Interviewer: The target is a DUF2577 domain-containing protein: MVIVKGLVLTAEGPIPVEKLEVGMLVIDRGHRARKLTKIEKVHLHQTLHFERNKNLVVAGNSVLFTVTGMRSAITLKNVKKAKEGRIQMLLDANKLQDDTMKIKKEEATGYRLFIEGGSDVMVNGYNVTDREVE

The starting minibinder is: MSKNWNGARYKLGDIDVAAMRKDGFVYYRFIYKGEAFYSSTLATKKSLLAEAKKAAKAYSKEIKENYERSQ

Co-folded model of the target and the binder:
Amino acid sequence: MVIVKGLVLTAEGPIPVEKLEVGMLVIDRGHRARKLTKIEKVHLHQTLHFERNKNLVVAGNSVLFTVTGMRSAITLKNVKKAKEGRIQMLLDANKLQDDTMKIKKEEATGYRLFIEGGSDVMVNGYNVTDREVE
Amino acid sequence: MSKNWNGARYKLGDIDVAAMRKDGFVYYRFIYKGEAFYSSTLATKKSLLAEAKKAAKAYSKEIKENYERSQ
Repeated sequence: MVIVKGLVLTAEGPIPVEKLEVGMLVIDRGHRARKLTKIEKVHLHQTLHFERNKNLVVAGNSVLFTVTGMRSAITLKNVKKAKEGRIQMLLDANKLQDDTMKIKKEEATGYRLFIEGGSDVMVNGYNVTDREVE
Repeated sequence: MSKNWNGARYKLGDIDVAAMRKDGFVYYRFIYKGEAFYSSTLATKKSLLAEAKKAAKAYSKEIKENYERSQ
């Protein structure tokens, strides 16, 4: 998973992605802490933005875990309810949030996160997975 | 580091909830039988204590199930 901008949920609370350090405990969608084992700077040529979650920016090929499963802006044409990157997020036990994923062609530095035994993180309330779409 | 969980506190049975607010989101730490669980959602206009109370009720079953699964 590659994050450009956002607050990553850790055992010590929300931390800006650029301030993460190896050894910190990041939180997955199962509400459990996992150890951050490596952080790698990555140069990107496209990013993924959100209409509602304006402070979250991730790599353009990112996959989010949504109410209807794992979704990306690139592959959303396979979702019958999807219109140009629309998603529905489960933010707590009973709350849903509609949002729209928007791909932007731009140069950016992202942070690739490597997590011991984990496959996802919570960033600005959204679940960003380790999956990437070509 | 643990100083970031210095907002509102609430206890529902054996679940201790700490809540903090940042950048339009509310963040939770639940302690149940010595183990920590974490979550977040959009902030509302409710007090941080009211958010913590609602979260304790909303997540209590899931937290206990996650605990049992890890044992």

No binder here has been made or tested; all structures and binding effects are predictions.

Binder S39, in strand 4, only grazes target L9 and H31. How would you characterise the outcome of S39H?

Designer: Predicted binding is unchanged. The histidine rests against target H31 to no clear benefit, so the starting design remains the running best.

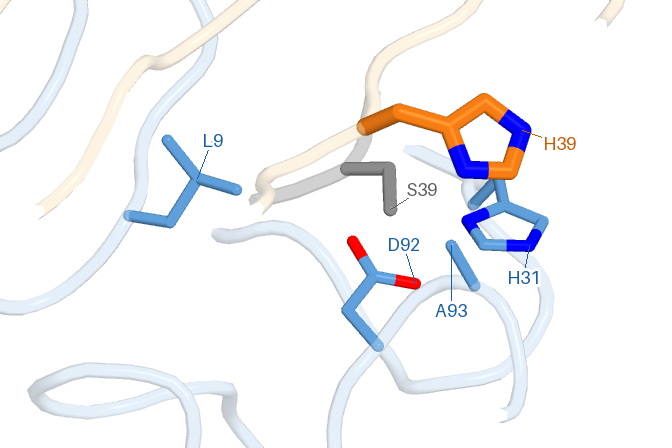
S39H with target L9, H31, D92 and A93, showing the old side chain in gray, the new in orange and target residues in blue. Throughout, dashed lines are the polar contacts of just the one model drawn; the text goes by what most predictions agree on, which may be fewer bonds.

Interviewer: Binder loop residue S2 brushes target E12. Does S2R compromise binding?

Designer: No, it is predicted to match the running best, which stays. Arginine finds no lasting contact, though binder S39 gains a hydrogen bond to target D92.

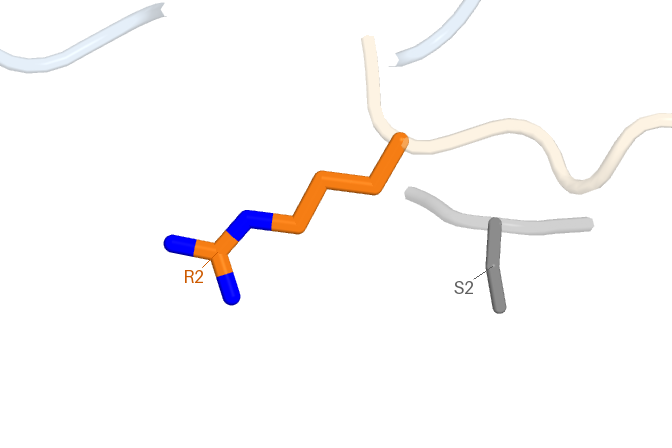
S2R, with the old binder overlaid on the new pose and no target residue near enough to draw.

Interviewer: Does S2N, replacing the same serine, favour or disfavour binding?

Designer: Neither, in the prediction. Asparagine also makes no stable contact, suggesting this position contributes little.

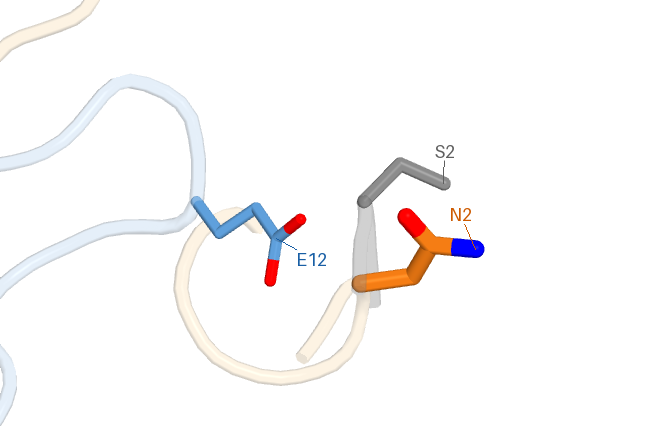
S2N with target E12.

Interviewer: Binder A58, in helix 1, just reaches target A93. What's the outcome of A58Y?

Designer: A large predicted improvement, and this mutant becomes the running best. Tyrosine lies against target A93, plausibly covering surface that alanine cannot. Binder N66 also gains a hydrogen bond to target R32, while binder L42 and Y59 lose contact with target Q97 and D92, respectively.

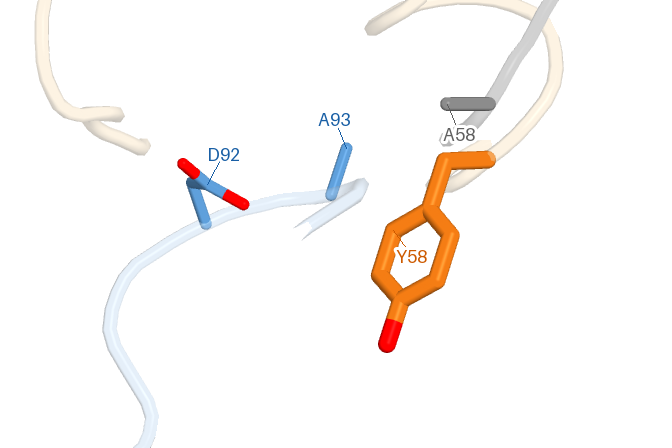
A58Y with target D92 and A93.

Interviewer: Binder Y38, in strand 4, sits against target A11 and I27, and its backbone hydrogen-bonds to target H31. What's the verdict on Y38F?

Designer: Neutral in the prediction, so it isn't kept. Phenylalanine preserves those contacts, suggesting the hydroxyl is dispensable.

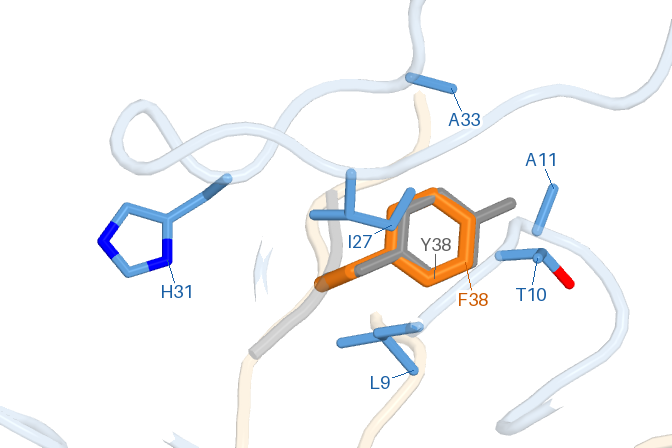
Y38F with target A11, I27 and H31.

Interviewer: Binder M20, in strand 2, leans on target P14. Does M20F improve binding?

Designer: No, predicted binding is worse. The ring touches target G13 and P14, but binder K22 loses contact with target L7 and P14. A rigid ring may fit less easily than flexible methionine.

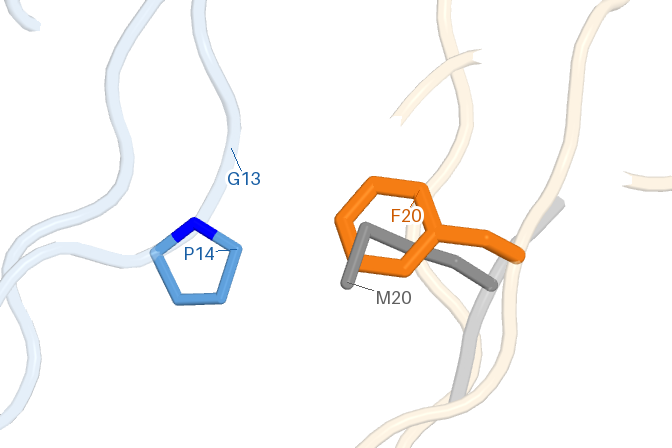
M20F with target G13 and P14.

Interviewer: Binder loop residue W5 hydrogen-bonds to the backbone of target A11 and covers target G13. Characterise the outcome of W5I.

Designer: Impaired binding is predicted. Isoleucine holds no steady contact, the pose shifts, and binder N4 and M20 lose contacts too. Tryptophan's broad ring and its NH donor probably anchor this loop.

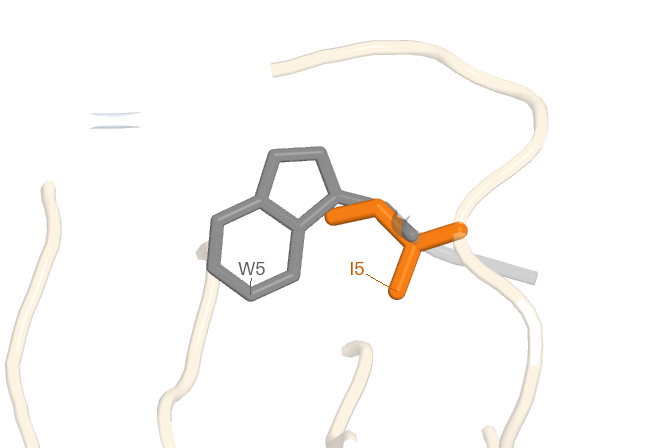
W5I, with the old binder overlaid on the new pose and no target residue near enough to draw.

Interviewer: Does Y38S, replacing the binder ring beside target A11 and I27, compromise binding?

Designer: Yes, severely, according to the prediction. The mutant has no reliable modelled placement, so its contacts are unknown. Serine is probably too small and polar for that hydrophobic patch.

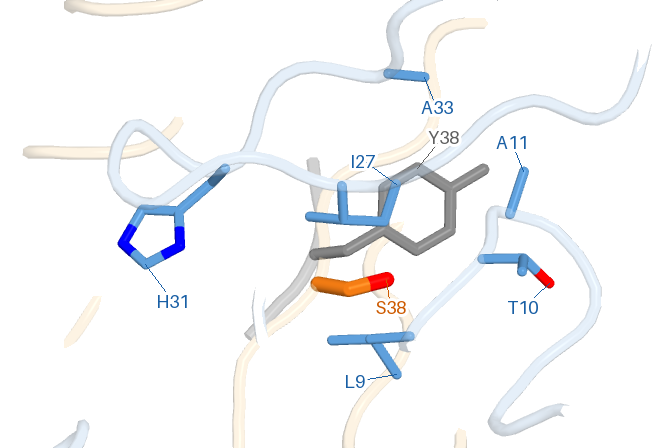
Y38S with target A11, I27 and H31.

Interviewer: Binder Y58 lies against target A93. Does Y58I favour or disfavour binding?

Designer: It is predicted to do neither, and tyrosine stays. Isoleucine only grazes target A93, as alanine does, so that contact alone cannot explain the earlier gain. Hydrophobic bulk may matter more than a ring.

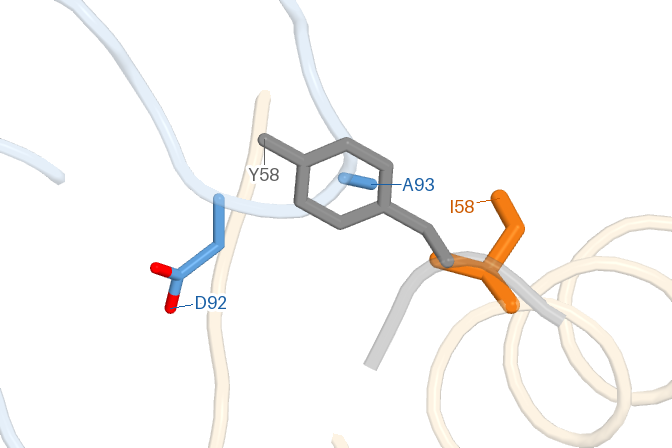
Y58I with target D92 and A93.

Interviewer: Binder loop residue N4 touches target E12 and hydrogen-bonds to its backbone. What's the outcome of N4D?

Designer: A reduction in predicted binding. Aspartate lacks the amide donor and puts a negative charge near target E12, probably trading a hydrogen bond for repulsion.

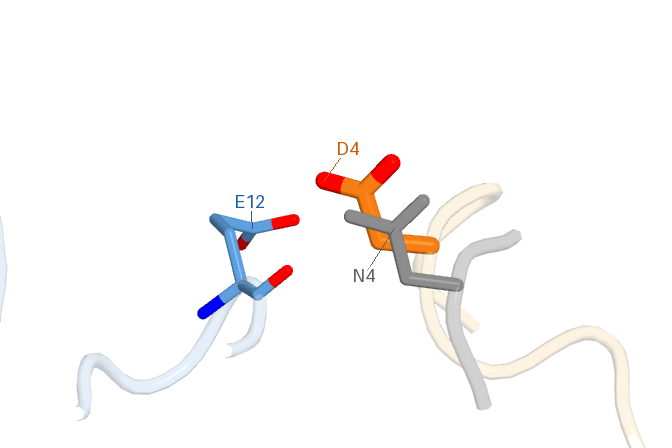
N4D with target E12.

Interviewer: Back at binder Y38, against target A11 and I27, what's the verdict on Y38R?

Designer: Unfavourable, with far weaker predicted binding and no trustworthy pose. Arginine is large, but its flexible, charged side chain is probably a poor substitute for an aromatic ring.

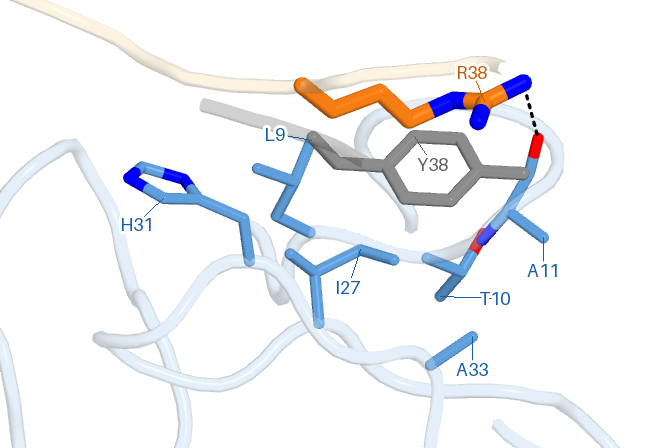
Y38R with target A11, I27 and H31.

Interviewer: Binder Y27, in strand 3, contacts target L9 and P14. Does Y27F improve binding?

Designer: No, it makes computed binding worse. Both contacts survive, while elsewhere binder E35 loses a salt bridge to target R32. The local contacts don't explain why the hydroxyl matters.

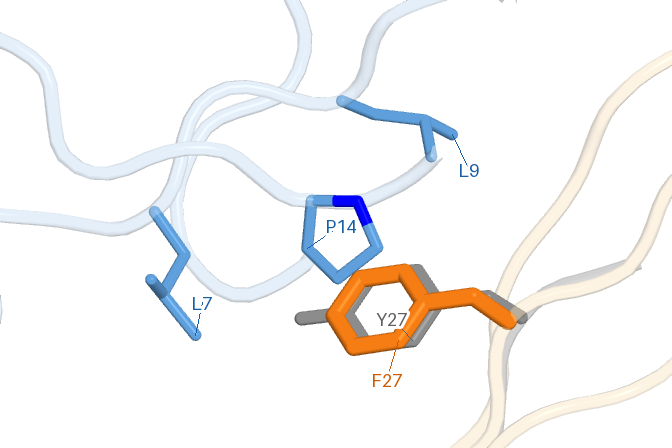
Y27F with target L7, L9 and P14.

Interviewer: Binder M1, in the terminal loop, has no lasting target contact. Characterise the outcome of M1R.

Designer: Improved binding is predicted, so M1R joins A58Y in the running best. Arginine has no stable contact either, but binder S39 and the backbone of binder S40 gain hydrogen bonds to target D92, while some other contacts go. The effect may be indirect; its cause is unclear.

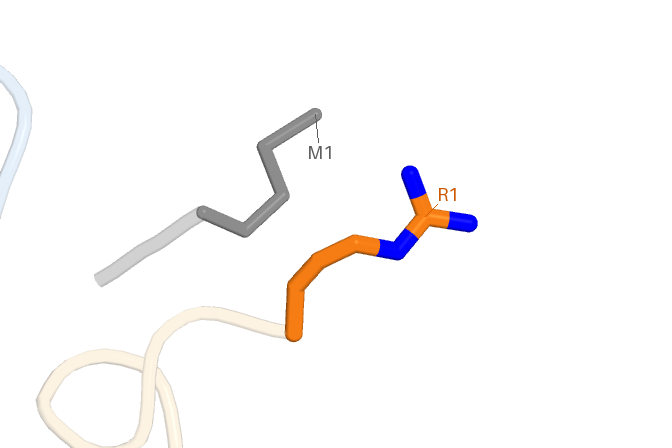
M1R, with the old binder overlaid on the new pose and no target residue near enough to draw.

Interviewer: Binder Y38 still meets target A11, I27 and H31. Does Y38F compromise binding relative to this new running best?

Designer: No, it matches it in the prediction, and tyrosine stays. The packing and backbone hydrogen bonds persist, again pointing to the ring as what counts.

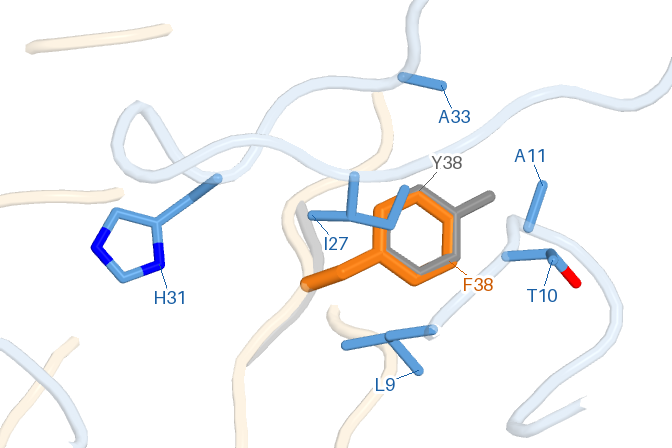
Y38F with target A11, I27 and H31.

Interviewer: Binder M20 still rests on target P14. Does M20F now favour or disfavour binding?

Designer: It strongly disfavours predicted binding. Phenylalanine keeps that contact, but binder N4 and W5 lose their packing against target E12, and W5 also leaves target G13. Again the ring seems to unsettle its neighbours.

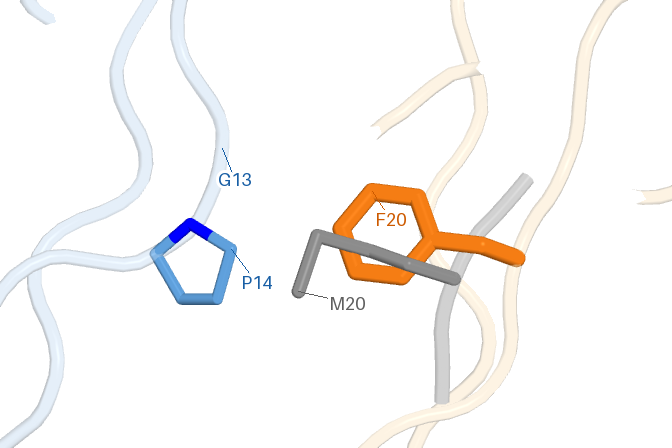
M20F with target G13 and P14.

Interviewer: Binder S40, in strand 4, hydrogen-bonds through its backbone to target D92. What's the outcome of S40N?

Designer: A predicted reduction. That bond disappears, and asparagine merely skims target L91, M122 and G125. The larger side chain may push the backbone out of position.

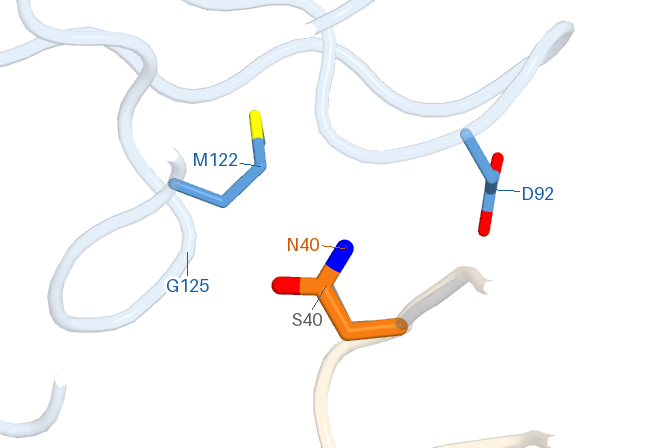
S40N with target D92, M122 and G125.

Interviewer: Binder W5 lies over target E12 and G13 and hydrogen-bonds to target A11. What's the verdict on W5S?

Designer: Very unfavourable, with much weaker binding expected. Serine makes no lasting contact, and the pose shifts as with isoleucine, supporting tryptophan's role as an anchor.

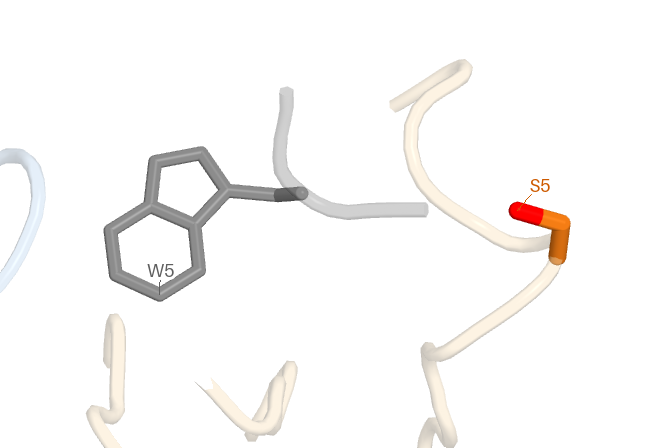
W5S, with the old binder overlaid on the new pose and no target residue near enough to draw.

Interviewer: Binder L42, in strand 4, touches target L91 and K95. Does L42P improve binding?

Designer: Yes, in the prediction, and the mutation enters the running best. Proline touches the same two residues, so the contacts don't explain the gain. Its ring may hold the backbone in a suitable shape.

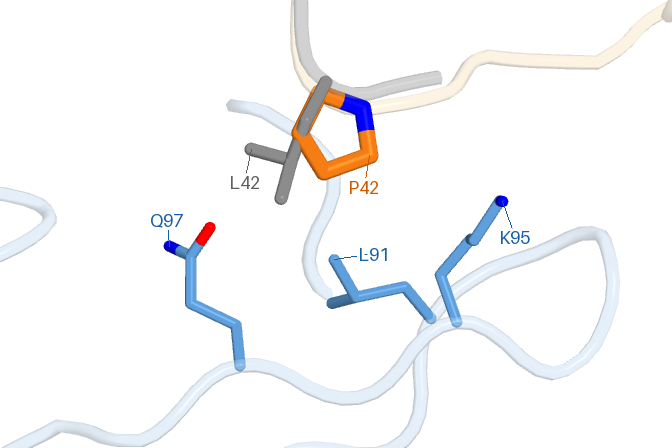
L42P with target L91, K95 and Q97.

Interviewer: Binder S39 now hydrogen-bonds to target D92. Characterise the outcome of S39T.

Designer: Predicted binding is impaired. Threonine keeps that bond, but binder S40 loses its backbone bond to the same aspartate. The extra methyl may nudge the strand.

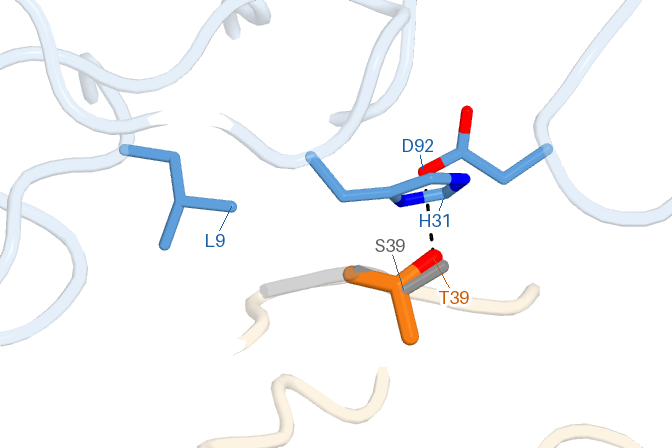
S39T with target L9, H31 and D92.

Interviewer: Which design is best overall?

Designer: The one carrying M1R, L42P and A58Y, predicted to bind far better than the start, with a confidently modelled interface: RSKNWNGARYKLGDIDVAAMRKDGFVYYRFIYKGEAFYSSTPATKKSLLAEAKKAAKYYSKEIKENYERSQ

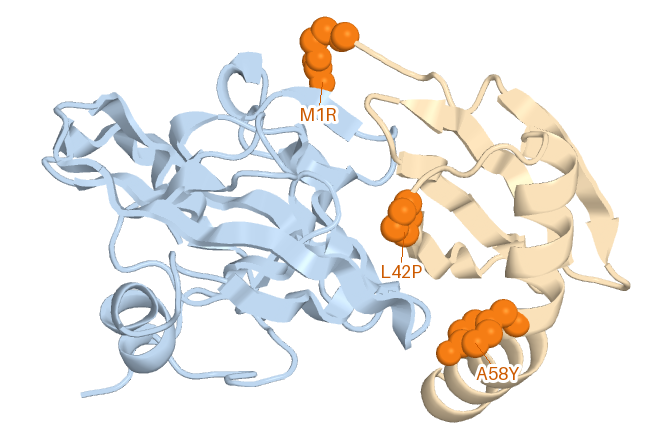
The final complex, with the target in pale blue, the binder in pale orange and side chains that differ from the start as orange spheres.

Interviewer: What does this target want from a binder?

Designer: The predictions favour two aromatic anchors on the binder: tryptophan at 5, hydrogen-bonding to the backbone of target A11, and tyrosine or phenylalanine at 38, covering target A11 and I27. Around target P14, they prefer binder M20 and Y27 to phenylalanine at either site.

Near target L91 through K95, they favour small serines at binder 39 and 40, preserving hydrogen bonds to target D92, along with proline at binder 42 and a bulky tyrosine or isoleucine at binder 58. Arginine at binder 1 helps for unclear reasons.

They argue against stripping either anchor of its ring, enlarging those two serines once they bond to target D92, or placing a negative charge at binder 4, beside target E12.